# Editing a minibinder against a Ruminococcus recombinase

The target is a recombinase family protein from Ruminococcus, possibly a single domain of it.

Target sequence: MIAAIPPLGYKFGKGSELALNPVAAEVVRYIFDMYLIVQNLSDVARLCNAHGFTGQLGKPFTSHSIGKILRNPVYCGYRVFNGHLKPVKTPVIITPDDFDEVQQLLCARNVLVGRKCRKTTIRINEIGE

Starting binder, 63 residues: NNKKIIARILRVLDFLERKLGPKYREKIKKMREKIDKAEKGEISIKELKKEFFELAIEIHSDQ

In silico complex, binder last:
């Protein structure tokens, strides 16, 4: 049951721990920064593809894959286990502030399209409380 | 919010400058000057974002 590929921005290190992939980590930071600037999943995907950036396994980005990246808490050092955020031993690429702001924007977008905006997990900034 | 947007644009410009080499150096320098103007209130954040997005698209077209 191995064969899992690491999230974009990481590679496997010792004992299957995640290590930083420096080139891919810059792409992840670009994705978060661009979304926070333009607030449009399709535009971010288009710009990434236009620059020749590629996702996992060399695949092009889509609005869907950008959304999955933006929602992954591994980038600020957490994983989801049974609906809860748990710390994970991984290099941090994205600050908790930027990650939480992205979640707020994605939640606001869902309200505009008539979907639920409720979170079932604790915000990163709330975990230390 | 305007401070965060400006910081994010600056980070992206730094990244693009490293990736693209000297070809776009002058355009990136001009974009940094426009950021200075936006911080002084001489152009709006909306206009700054428009010019930044157009720069990002233009860079793609030349690749």
């Amino acid at each position: 049951m191995i064969a899992a590929i690491p999230p974009l921005g990481y590679k496997f290190g010792k004992g299957s721990e995640l290590a930083l992939n420096p080139v891919a980590a810059e792409v992840v930071r670009y994705i978060f920064d661009m979304y926070l600037i333009v607030q449009n999943l399709s535009d971010v995907a288009r710009l990434c593809n236009a620059h020749g950036f590629t996702g996992q396994l060399g695949k092009p980005f889509t609005s869907h894959s950008i959304g999955k990246i933006l929602r992954n808490p591994v980038y600020c050092g957490y994983r989801v286990f049974n609906g809860h955020l748990k710390p994970v031993k991984t290099p941090v690429i994205i600050t908790p502030d930027d990650f939480d702001e992205v979640q707020q924007l994605l939640c606001a977008r869902n309200v505009l399209v008539g979907r639920k905006c409720r979170k079932t997990t604790i915000r990163i900034n709330e975990i230390g409380e | 919010n305007n401070k965060k947007i400006i910081a994010r644009i600056l980070r992206v410009l730094d990244f693009l400058e490293r990736k693209l080499g000297p070809k776009y150096r002058e355009k990136i320098k001009k974009m940094r000057e426009k950021i200075d103007k936006a911080e002084k209130g001489e152009i709006s954040i909306k206009e700054l974002k428009k010019e930044f997005f157009e720069l990002a698209i233009e860079i793609h077209s030349d690749q």

The binder rests on helices 1 and 3. Its Val12, Phe15, Phe52 and Phe53 cover a largely nonpolar target patch including Tyr30, Met34, Ile37 and Leu47. Its Lys4, Arg8, Arg11 and Arg18 pair with the target's acidic residues.

All structures and binding effects here are computed, not measured. Each trial edits the reference, the best design so far.

## Trial 1

How does F15R/F53D alter the interaction?

Prediction: It is diminished. The binder shifts pose. Its Arg15 pairs with target Asp98, abandoning the ring's contacts with Glu26, Tyr30 and Phe53. Binder Asp53 hydrogen-bonds to target Tyr30 and His51 instead of covering Val38, Asp43 and Leu47. Polar bonds apparently cannot replace the lost packing.

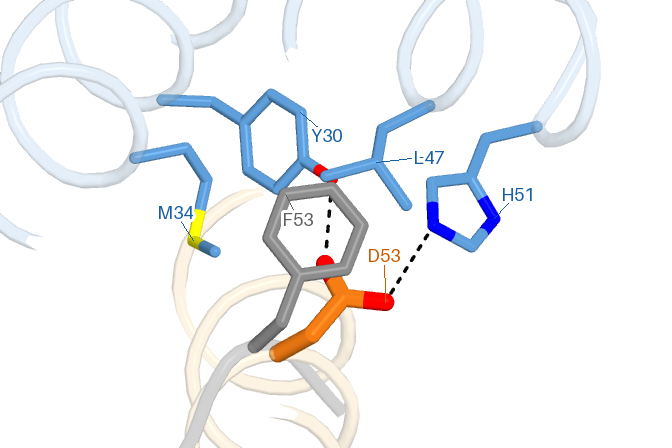
F53D near target Tyr30, Met34 and His51, with the old binder overlaid on the new pose (old side chain gray, new orange, target blue). The close-ups each come from a single predicted structure, whose polar contacts are dashed; the discussion ignores those that don't recur across predictions.

## Trial 2

Would R11N/K49M/F52V impair recognition?

Prediction: Yes, it would. Binder Asn11 lacks arginine's salt bridges to target Asp33 and Asp98. Met49 loses the hydrogen bond to target Ile37's backbone, and the small Val52 falls short of Met34 and Ile37. Any of these losses could contribute.

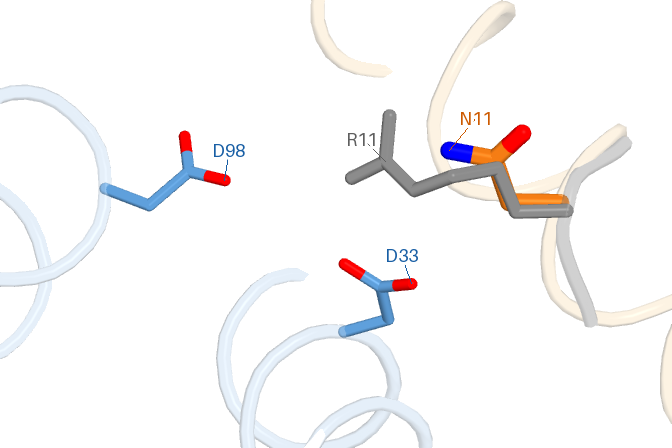
R11N beside target Asp33 and Asp98.

## Trial 3

Does K4Q/R8K/F53Q raise binding?

Prediction: No, it lowers it. Binder positions 4 and 8 both lose salt bridges to target Glu101, while Gln53 hydrogen-bonds to Asp43 but leaves Leu47. Reduced charge pairing and nonpolar cover are plausible causes.

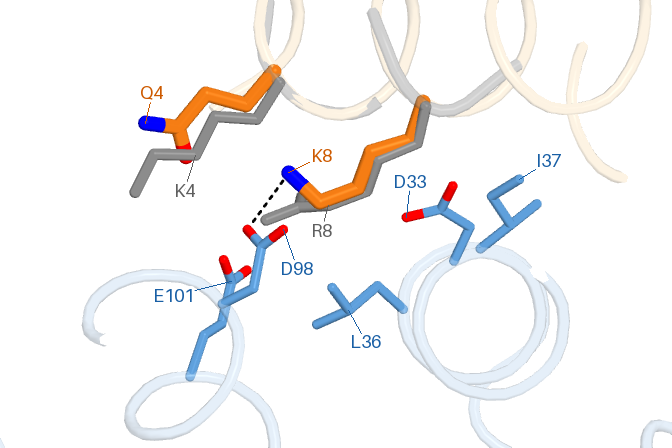
R8K and K4Q near target Asp33, Asp98 and Glu101.

## Trial 4

In which direction does F53M push binding?

Prediction: It stays about level, so the reference stands. Binder Met53 keeps target Val38 but gives up Asp43 and Leu47, suggesting that a flexible nonpolar chain can substitute for the ring.

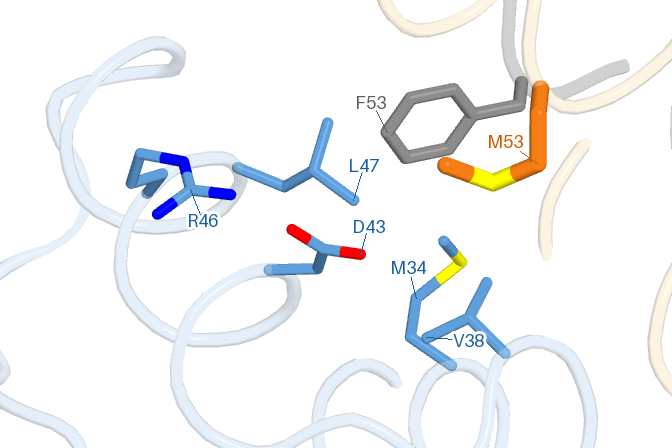
F53M near target Val38, Asp43 and Leu47.

## Trial 5

What does R8M/K49R/F52Y do to the interaction?

Prediction: It is greatly diminished, and no reliable placement emerges. Binder Met8 cannot form arginine's salt bridges to target Asp98 and Glu101. Arg49 changes the group bonding to Ile37, and Tyr52 adds a hydroxyl to a ring that lay against Met34 and Ile37. Their separate effects are unknown.

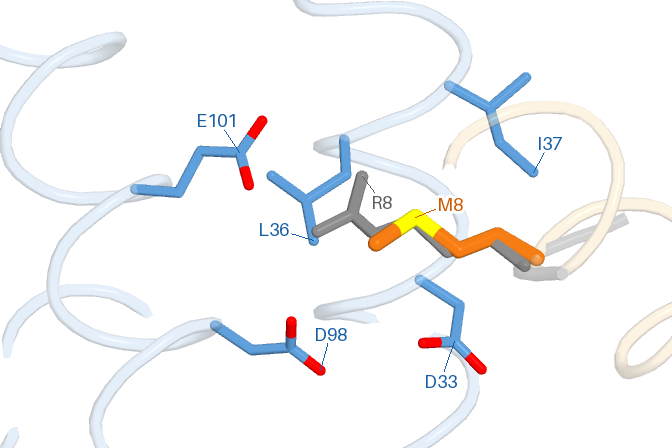
R8M with target Asp33, Asp98 and Glu101.

## Trial 6

Is it true that R8N/A56K impairs recognition?

Prediction: True, and severely, leaving the binder's position uncertain. Its Asn8 lacks the charge and reach that served target Asp98 and Glu101. Lys56 introduces a long, charged chain where alanine grazed target Leu47 and His51. Either could be disruptive.

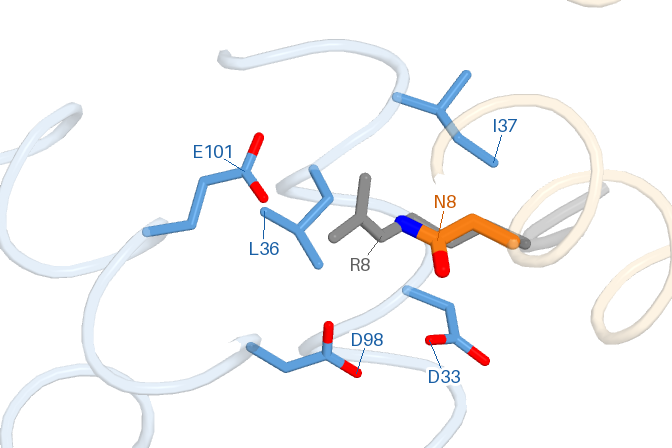
R8N with target Asp33, Asp98 and Glu101.

## Trial 7

Does F15P/K29N strengthen binding?

Prediction: It does, and this becomes the reference. Binder Pro15 gives up the ring's contacts, while position 29, in helix 2, stays off the interface. The pose shifts: binder Lys49, Phe52 and Phe53 gain target Gln39, Val38 and Arg46, respectively, but Arg11 loses its salt bridges. Reseating may help, though the contacts offer no clear explanation.

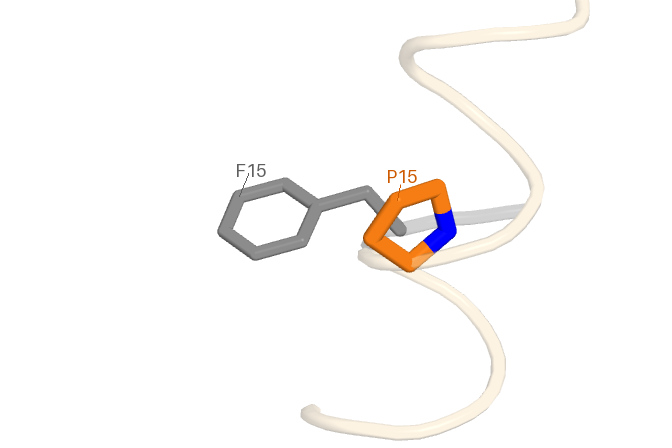
F15P, with the old binder overlaid on the new pose and no target residue close enough to draw.

## Trial 8

Which way does I9K/F53D move binding?

Prediction: Sharply downward, with no dependable pose. Binder Ile9 had rested on target Ile37, and Phe53 on Asp43, Arg46 and Leu47. Placing charges at both packing positions is probably costly.

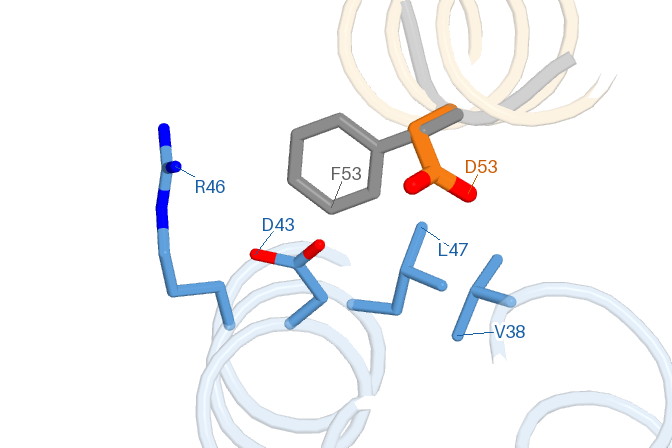
F53D overlaid on the earlier pose, near target Asp43, Arg46 and Leu47.

## Trial 9

How does I5T affect the interaction?

Prediction: It is diminished. Binder Ile5 only brushes target Leu36, Ile37 and Gln39, and the smaller, more polar threonine brushes Ile37 alone. Such faint contacts do not readily explain the decline.

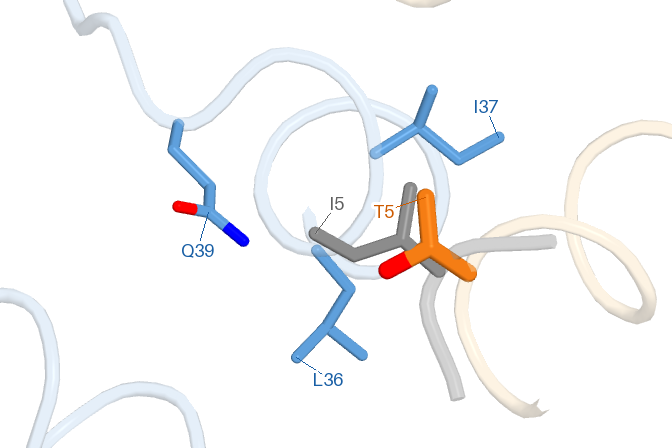
I5T near target Leu36, Ile37 and Gln39.

## Trial 10

Would A56Q impair recognition?

Prediction: No, recognition improves, giving a new reference. Alanine scarcely reached target Leu47. Binder Gln56 lies against Leu47 and His51 and hydrogen-bonds to Tyr30 and His51, so it likely fills spare room while satisfying polar groups. Binder Arg11 also regains its salt bridges, although Phe52 loses some packing.

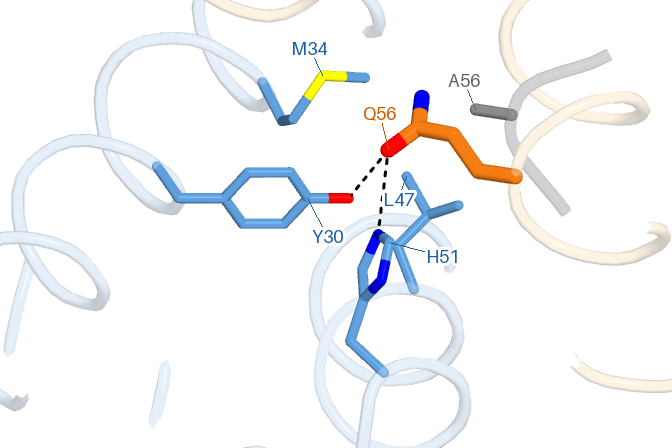
A56Q among target Tyr30, Met34, Leu47 and His51.

## Trial 11

Does I5F/F53M/H60N raise binding?

Prediction: No, it lowers it greatly. Binder Phe5 gains target Ile37, but Met53 trades Asp43, Arg46 and Leu47 for Val38. Asn60, in the loop after helix 3, loses target His51, and Gln56 loses its packing and its bond to Tyr30. Since F53M alone was tolerated earlier, the other edits or the combination may be responsible.

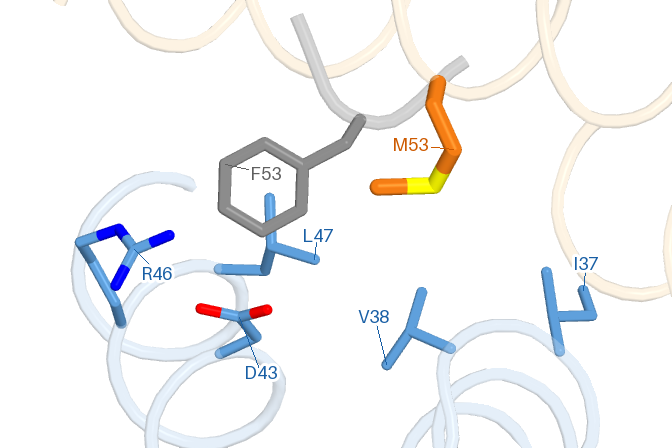
F53M near target Val38, Asp43, Arg46 and Leu47.

## Trial 12

In which direction does L16M/K19R/I57W push binding?

Prediction: Steeply downward. Binder Met16 loses target His51, while Arg19 settles against target Phe53 and Trp57 adds Arg46 to its Leu47 contact. Meanwhile, binder Phe53 loses Arg46 and Gln56 stops packing against His51. The bulky tryptophan may crowd its neighbours, but no edit is isolated.

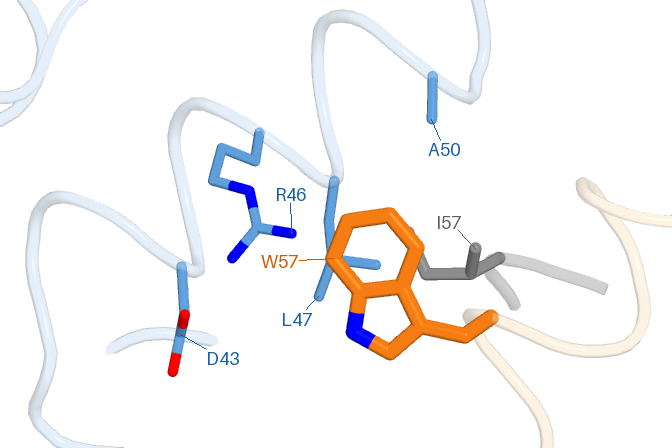
I57W beside target Arg46 and Leu47.

## Trial 13

How does I5T/P15F/K19A alter the interaction?

Prediction: It is enhanced, and all three edits enter the reference. Restored binder Phe15 covers target Glu26, Tyr30 and Phe53. Ala19 nestles against that same Phe53, which lysine only skimmed, while Thr5 makes no lasting contact. Binder Arg18 and Arg8 gain salt bridges to Glu26 and Asp33, though Arg8 loses Glu101 and Arg11 loses Asp98.

The added packing may explain the gain. However, removing Phe15 accompanied an earlier improvement and I5T alone was unfavorable, so context seems to matter.

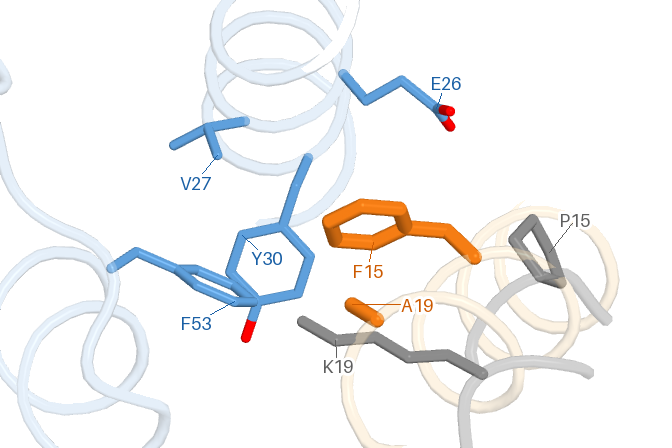
P15F and K19A near target Glu26, Tyr30 and Phe53.

## Trial 14

Would I9M/K50R/I57N harm recognition?

Prediction: No, it holds about steady, and the reference stays. Binder Met9 keeps target Ile37, position 50 remains out of contact, and Asn57 replaces packing on Arg46 and Leu47 with a hydrogen bond to Arg46. Salt bridges rearrange along helix 1, with gains perhaps offsetting losses.

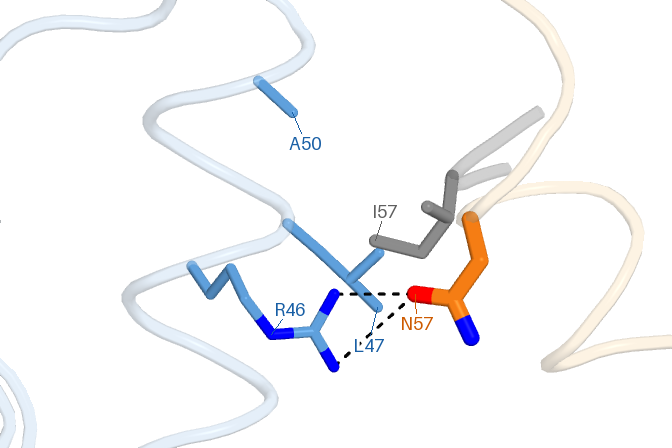
I57N beside target Arg46 and Leu47.

## Trial 15

Does K37M/E39K/L55T increase binding?

Prediction: No, binding is essentially flat, and the edits are not kept. Binder positions 37 and 39, in helix 2, and 55, in helix 3, have no sustained target contact before or after, which probably explains the tolerance.

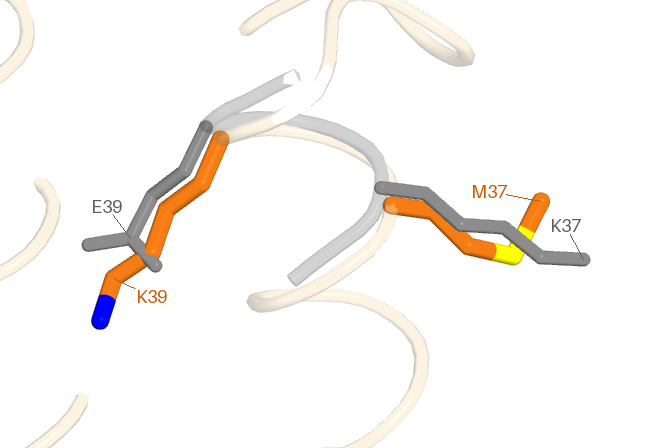
K37M and E39K, with no target residue close enough to draw.

## Trial 16

Where does I9M/F53M take binding?

Prediction: It stays roughly put, as does the reference. Binder Met9 still meets target Ile37, and Met53 covers Val38, Asp43 and Leu47 while losing Arg46. Both appear to preserve enough nonpolar packing.

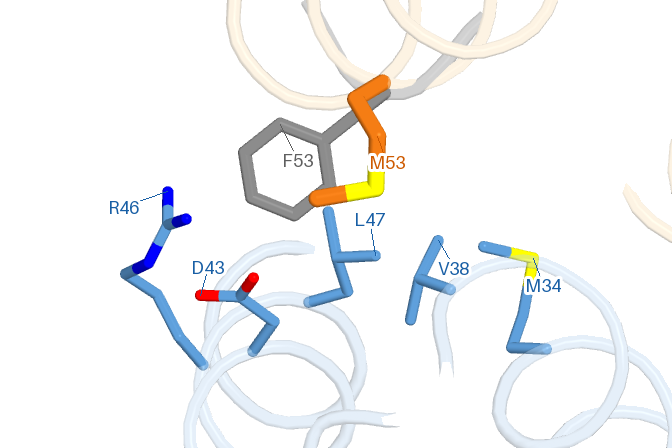
F53M near target Val38, Asp43, Arg46 and Leu47.

## Trial 17

What does A19E/F52R/F53H do to the interaction?

Prediction: It is greatly diminished, and no convincing complex forms. Charges replace binder Ala19, which faced target Phe53, and binder Phe52, which faced Met34. A more polar ring replaces the one over target Leu47. Together these probably suit the nonpolar surface poorly.

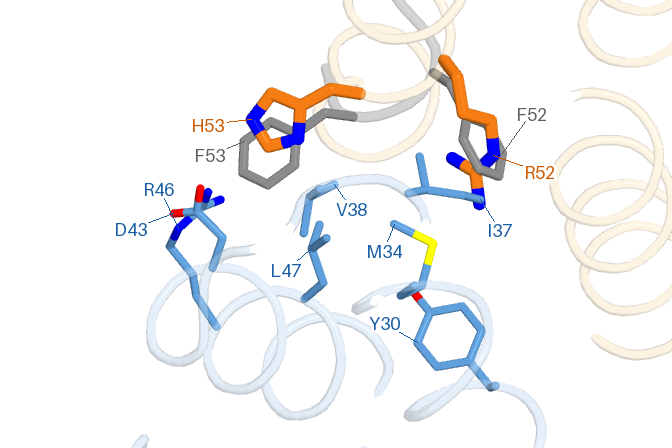
F53H and F52R with target Met34, Ile37, Arg46 and Leu47.

## What this target wants

The best design comes from trial 13. It carries I5T/K19A/K29N/A56Q and is predicted to bind far better than the start, with a confidently modelled interface.

Final sequence: NNKKTIARILRVLDFLERALGPKYREKINKMREKIDKAEKGEISIKELKKEFFELQIEIHSDQ

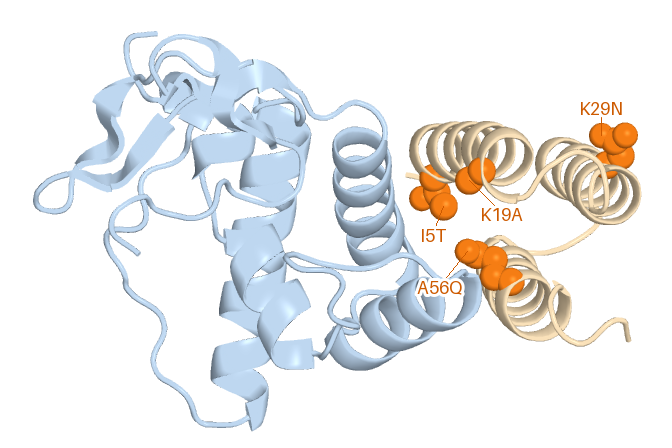
The final complex, target pale blue and binder pale orange, with side chains that differ from the start as orange spheres.

The predictions favor a nonpolar centre: binder Ile9 against target Ile37, Val12 and Phe52 against Met34, and Phe53 against Leu47. Methionine is tolerated at binder positions 9 and 53. In the final pose, binder Phe15 and Ala19 also cover target Phe53.

Around that centre, they favor matched polar groups. Binder Gln56, bonding to target Tyr30 and His51, is the only gain traced to a single edit. Binder Leu16 and His60 also meet His51, and Lys49 bonds to Ile37's backbone. Positive side chains at binder positions 4, 8, 11 and 18 complement target Glu101, Asp98, Asp33 and Glu26.

The predictions argue against charges at binder positions 9, 52 and 53, replacing Arg8, and changes that loosen contact with target His51. These warnings come from combined edits, so each position's share remains uncertain.